Student: The target is a GatB/YqeY domain-containing protein from Thiotrichales.

Its sequence is: MSQIFDQLTLDMKESMKNKDKNRLTTIRMAMSVIKQKQIDEKIQITDEVVIAVITKMIKQRQDSFDQYIKANRAELAEGEKREIEILTQYMPKQLSDEEVVAIVQKAIESVGATSMKEIGKIMASVKKELAGRTDMSKVSAIVKSNLA

The starting minibinder is: PREFLELPEAERARRRRRLVRRYRDELVRAENDEAVFRRIFGGYAPGFTPADRALIGRLVKQHLADGQEDRAVEILLRALAAQ

Predicted starting complex, target first:
């Protein structure tokens, strides 16, 4: 069950009605990738799955944007920027560094973690709350610093 | 060819999607980005510099490897429209 996927579905219908071709194309692409992941991995479409797919799509478009800028192809870069803006609307509210640290510290206490052996447990326990709301490589660094 | 470019956008997208699907494995495994372009464009892409061909080929290959065929087709069509 995914509220974000339901919102994508509603916005797809609205984009068709309003003839917003750019938004429609972007949403249909996101839904297509999500549905393919469901088939390939035999999983249910959850908010976690949707956020993971959209995060990857945003990162890929950021990379394409950078490559187009480096190649002096600004008109192609603008297309990437437009899609990033649309996709970002479906990401959850971002957390401040302070909020991330607090959540990580609470998870460390809850797991009872005292060493790096337990980093996997900590990362798993915070993933649902933090994924899509902050950079997970940053989270990993914060966990490591609190266990060292 | 020019005849392809005269087709409606929807028909061009359908034909590119079929071509990408047909050669997907070859495109993902291509040793260089020029081979990707040659397979898709038949060896001619007027208006594309060698750098353009490498850039577009790399992006198409990357998205096909990620299972994003529709995105790869969109990249191709945008590049064609921008020439």
């Amino acid at each position: 069950m995914s509220q974000i996927f339901d919102q994508l579905t509603l916005d797809m219908k609205e984009s068709m009605k309003n003839k917003d071709k750019n938004r429609l194309t972007t949403i249909r692409m996101a839904m297509s990738v999500i549905k393919q992941k469901q088939i390939d991995e035999k999983i249910q479409i959850t908010d976690e799955v949707v956020i993971a797919v959209i995060t990857k799509m945003i990162k890929q478009r950021q990379d394409s944007f950078d490559q187009y800028i480096k190649a002096n192809r600004a008109e192609l870069a603008e297309g990437e920027k437009r899609e990033i803006e649309i996709l970002t609307q479906y990401m959850p509210k971002q957390l401040s560094d302070e909020e991330v640290v607090a959540i990580v510290q609470k998870a460390i206490e809850s797991v009872g973690a005292t060493s790096m052996k337990e980093i996997g447990k900590i990362m798993a326990s915070v993933k649902k709350e933090l994924a899509g709301r902050t950079d997970m490589s940053k989270v990993s660094a914060i966990v490591k610093s609190n266990l060292a | 060819p020019r005849e392809f470019l005269e087709l409606p956008e929807a028909e061009r997208a359908r034909r590119r999607r079929r071509l990408v699907r047909r050669y997907r494995d070859e495109l993902v495994r291509a040793e260089n980005d020029e081979a990707v372009f040659r397979r898709i464009f038949g060896g001619y892409a007027p208006g594309f510099t060698p750098a353009d061909r490498a850039l577009i080929g790399r992006l198409v290959k990357q998205h096909l490897a990620d299972g994003q065929e529709d995105r790869a087709v969109e990249i191709l069509l945008r590049a064609l429209a921008a020439q």

None of these binders has been made or tested, so every structure and binding effect is a prediction.

The first mutant has lysine in place of Gln68, in a binder loop. The start has no reliably modelled position on the target, so the glutamine's contacts are unknown. Does lysine bring stronger predicted binding?

Tutor: No, predicted binding weakens. The mutant's placement is also uncertain, so contacts cannot explain the loss. Gln68 stays.

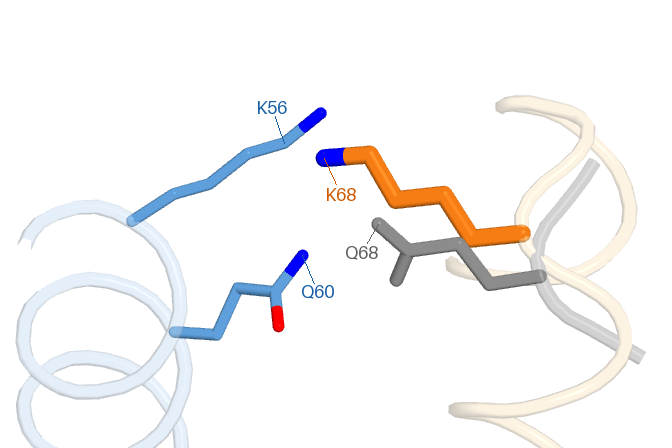
Lysine (orange) in place of binder Gln68 (gray), with the old binder laid onto the new pose and target Lys56 and Gln60 in blue. Dashes in these pictures mark polar contacts in a single prediction; the text counts only contacts that most of the models share.

Student: Would tyrosine in place of Leu55, in the binder's fourth helix, be a step backward? Its partners are equally unknown.

Tutor: Yes, modelled binding worsens. There is still no trustworthy complex to suggest a reason, and the binder keeps Leu55.

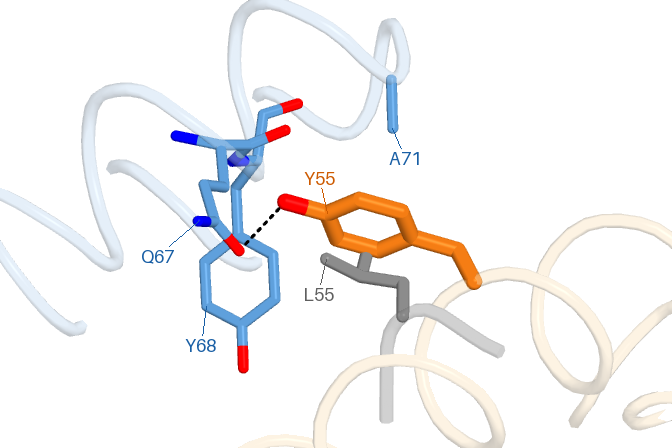
Tyrosine in place of binder Leu55, with target Gln67, Tyr68 and Ala71.

Student: Glu74, in the binder's fifth helix, has no assignable contacts either. Does isoleucine in its place improve the fit?

Tutor: Yes, predicted binding improves, and the binder now takes a definite position. Ile74 rests against target Thr25 and Met29, a patch that probably suits a nonpolar side chain better than a carboxylate, which is costly to pull out of water. This mutant becomes the best design so far.

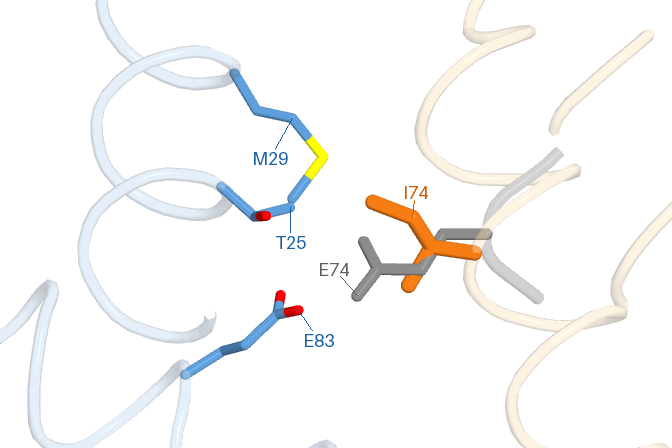
Isoleucine in place of binder Glu74, with target Thr25, Met29 and Glu83.

Student: In that design, Arg53 in the fourth helix makes no lasting contact with the target. What does asparagine in its place do to the complex?

Tutor: It is predicted to weaken it, and the placement becomes uncertain again. Interface contacts don't explain this, though asparagine's poor suitability for helices may matter. Arg53 stays.

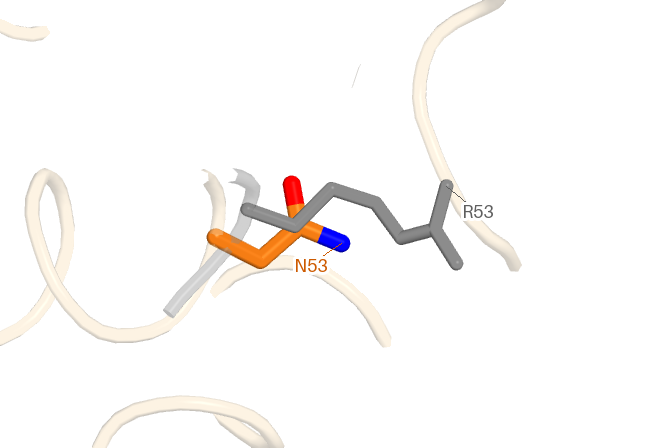
Asparagine in place of binder Arg53, with no target residue near enough to draw.

Student: Ile56, in the same helix, leans on target Tyr68. Is alanine in its place expected to bind more strongly than the best design so far?

Tutor: No, computed binding weakens greatly, and no dependable arrangement remains. Alanine is probably too short to cover the aromatic ring, so the replacement is dropped.

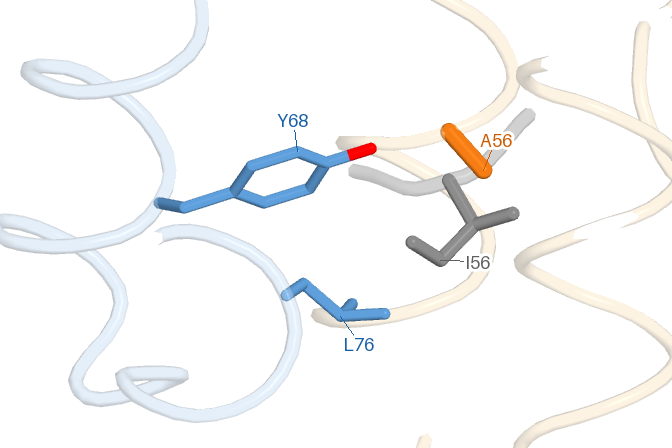
Alanine in place of binder Ile56, with target Tyr68 and Leu76.

Student: Would glutamine in place of Ile56, at that same contact with target Tyr68, set the binder back?

Tutor: Yes, predicted binding is far worse, again without a clear placement. Glutamine has more reach than alanine but a polar tip, so the two results suggest that this position needs nonpolar bulk. Ile56 is retained.

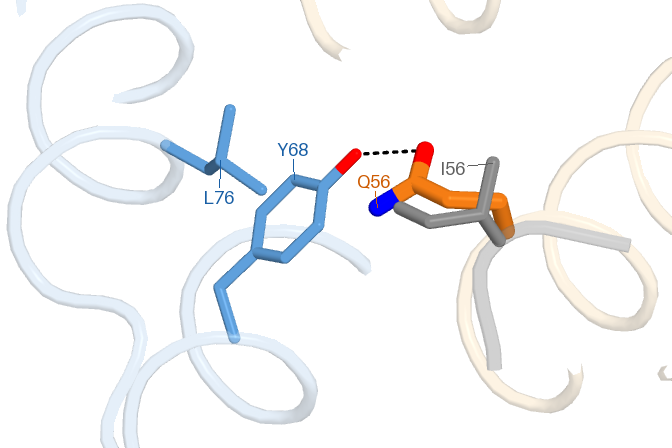
Glutamine in place of binder Ile56, with target Tyr68 and Leu76.

Student: One turn along, binder Leu59 also lies against target Tyr68. Does glutamate in its place make the surfaces more complementary?

Tutor: No, modelled binding worsens sharply, and the docking becomes unreliable. A charge probably makes a poor substitute for leucine's hydrocarbon beside the ring. Leu59 stays.

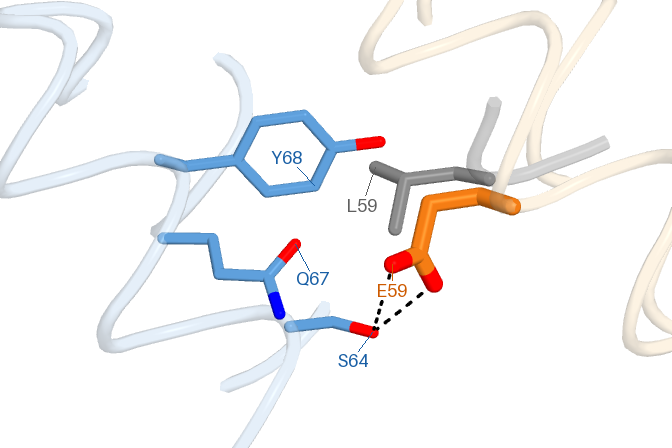
Glutamate in place of binder Leu59, with target Ser64, Gln67 and Tyr68.

Student: Asp52, early in the binder's fourth helix, sits against target Arg73 and forms a salt bridge with it. What does proline in its place do to the strength of the complex?

Tutor: It weakens it severely in the prediction, leaving the binder's position in doubt. Proline cannot pair with arginine's charge and also constrains the backbone, and either could be responsible. Asp52 is kept.

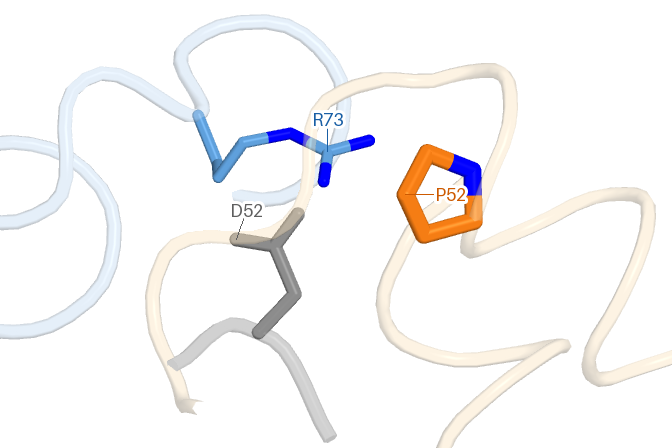
Proline in place of binder Asp52, with the mutant laid onto the earlier design's pose beside target Arg73.

Student: His63, in the same binder helix, only grazes target Ser64. Does alanine in its place bring stronger predicted binding?

Tutor: Yes, much stronger binding is predicted. Ala63 has no persistent target contact itself, but binder Leu59 now meets target Ser64, and binder Asp70 meets target Met29. Removing the bulky ring may let the surfaces settle closer, and alanine also favors a helix. The best design so far now carries Ala63 and Ile74.

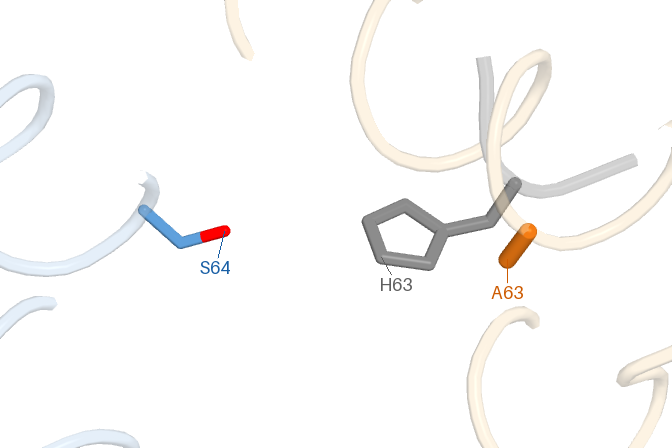
Alanine in place of binder His63, with target Ser64.

Student: Arg78, in the binder's fifth helix, lies against target Gly79 and Glu83 and forms salt bridges with Glu80 and Glu83, though the target's positive Arg82 is close. Would valine in place of Arg78 be a step backward?

Tutor: Yes, a large one in computed binding. Valine merely brushes target Leu76, both salt bridges vanish, and binder Ala82 loses its contact with that leucine. Pairing with the glutamates apparently outweighs any repulsion from the nearby arginine. Arg78 stays.

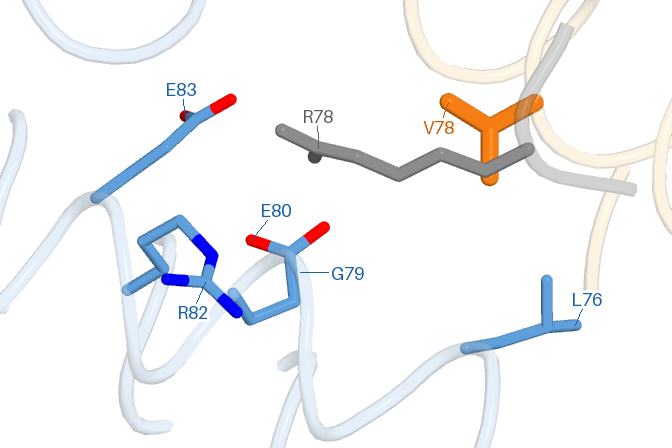
Valine in place of binder Arg78, with target Leu76, Gly79, Glu80, Arg82 and Glu83.

Student: Does methionine in place of Arg78 improve complementarity where the arginine meets those glutamates?

Tutor: No, predicted binding is again far worse. Methionine only skims target Leu76, Gly79 and Arg82, and binder Ile74 loses its packing with target Met29. A long side chain without the positive charge seems insufficient, so the arginine remains.

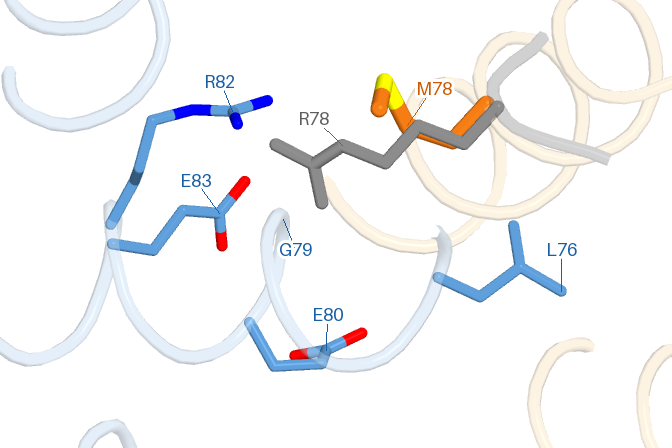
Methionine in place of binder Arg78, with target Leu76, Gly79, Glu80, Arg82 and Glu83.

Student: Arg71, also in the binder's fifth helix, has a salt bridge to target Glu80 and a hydrogen bond to target Ser64, and it presses against target Arg61 despite their like charges. How does valine in its place affect the complex?

Tutor: The modelled complex is much weaker, with no settled geometry. Valine's short, nonpolar side chain can supply neither polar interaction, which likely explains the loss. Arg71 is kept.

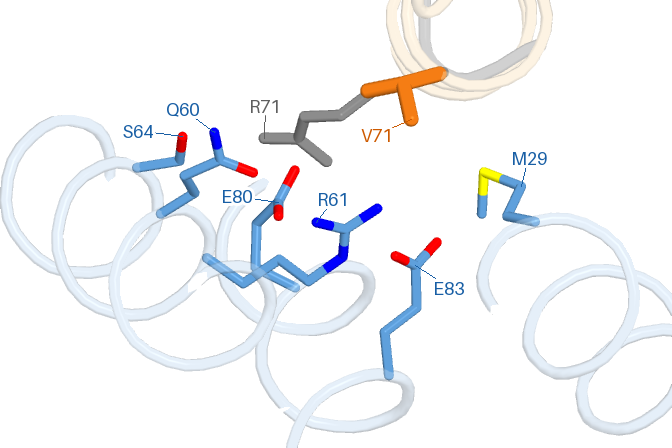
Valine in place of binder Arg71, with the mutant laid onto the earlier design's pose and target residues including Arg61, Ser64 and Glu80.

Student: Arg16, in the binder's second helix, has no consistent partner on the target. Is leucine in its place expected to give stronger binding than the best design so far?

Tutor: Yes, predicted binding strengthens. Leucine has no regular target contact either, and binder Asp52 stops packing against target Arg73 while keeping the salt bridge, so the contacts don't explain the gain. Easing repulsion within a run of binder arginines is one possibility. Leu16 is carried forward with Ala63 and Ile74.

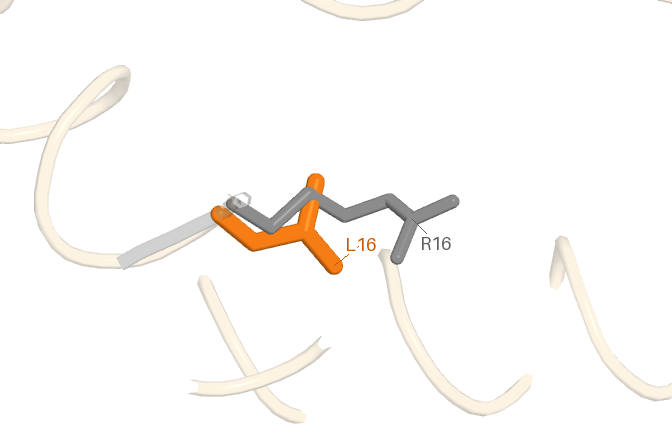
Leucine in place of binder Arg16, with no target residue near enough to draw.

Student: Asp66, in the binder's fourth helix, hydrogen-bonds to target Gln60. Would glutamate in its place be a step backward?

Tutor: No, the prediction is more like standing still. Glutamate bonds to the same glutamine, suggesting that either length of acidic side chain can reach it. The best design so far keeps Asp66.

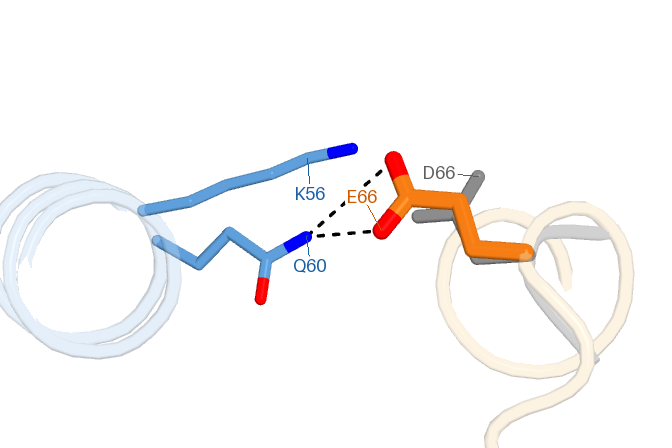
Glutamate in place of binder Asp66, with target Lys56 and Gln60.

Student: Ala82, in the binder's fifth helix, nestles against target Glu75 and Leu76. Does leucine in its place improve the fit?

Tutor: No, computed binding is essentially unchanged. Leucine touches the same residues. The backbone of binder Gly47 gains a hydrogen bond to target Arg73, while binder Ile74 loses its packing with target Met29, and these shifts may offset each other. Ala82 stays.

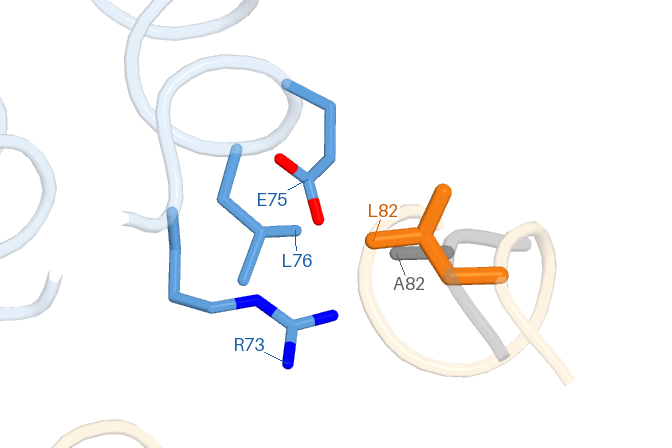
Leucine in place of binder Ala82, with target Arg73, Glu75 and Leu76.

Student: What does valine in place of Ala82, against that same pair of target residues, do to the strength of the complex?

Tutor: Nothing notable is predicted. Valine keeps the contacts with target Glu75 and Leu76, and the hydrogen bond from binder Gly47 to target Arg73 appears again. This time no packing is lost, so that bond may simply add little. The position seems tolerant of several nonpolar sizes, and alanine is retained.

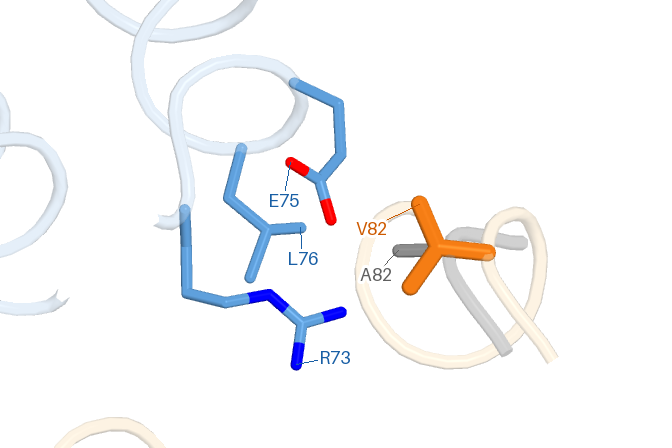
Valine in place of binder Ala82, with target Arg73, Glu75 and Leu76.

Student: Which design comes out best overall?

Tutor: The one with leucine in place of Arg16, alanine in place of His63 and isoleucine in place of Glu74. It is predicted to bind far better than the start, and its interface is modelled with confidence.

Its sequence is: PREFLELPEAERARRLRRLVRRYRDELVRAENDEAVFRRIFGGYAPGFTPADRALIGRLVKQALADGQEDRAVIILLRALAAQ

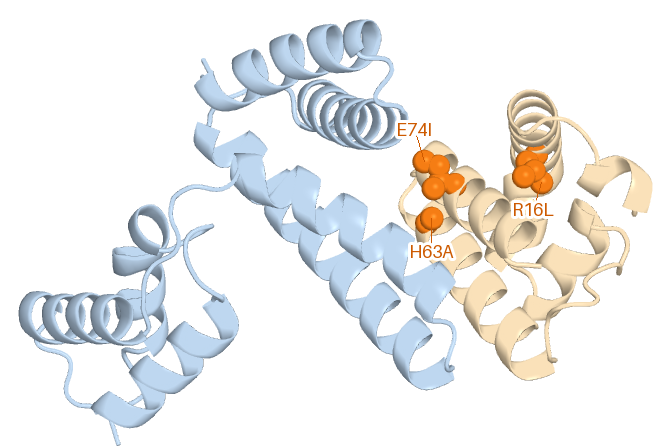
The whole final complex, with the target pale blue, the binder pale orange, and binder side chains Leu16, Ala63 and Ile74 as orange spheres.

Student: What does this target want from a binder?

Tutor: The predictions favor nonpolar packing combined with matched charges, mostly from the binder's fourth and fifth helices. Binder Leu55 and Leu59 cover target Tyr68, and nearby position 56 prefers isoleucine to a small or polar residue. Binder Ile74 supplies a nonpolar partner for target Thr25 and Met29. Among the charges, binder Arg71 pairs with target Glu80, binder Arg78 with target Glu80 and Glu83, and binder Asp52 with target Arg73. The model also links binder Glu9 to target Lys21 and binder Arg58 to target Gln67, though no mutant probes their worth.

On the binder, alanine is favored over histidine at 63 and, away from the interface, leucine over arginine at 16. Position 66 accepts either acidic residue, and 82 accepts alanine, valine or leucine. The predictions argue against an acid at 59 or 74, proline at 52, and trading the arginines at 71 or 78 for nonpolar side chains. For less clear reasons, they also disfavor asparagine at 53 and, at least in the starting binder, tyrosine at 55 and lysine at 68.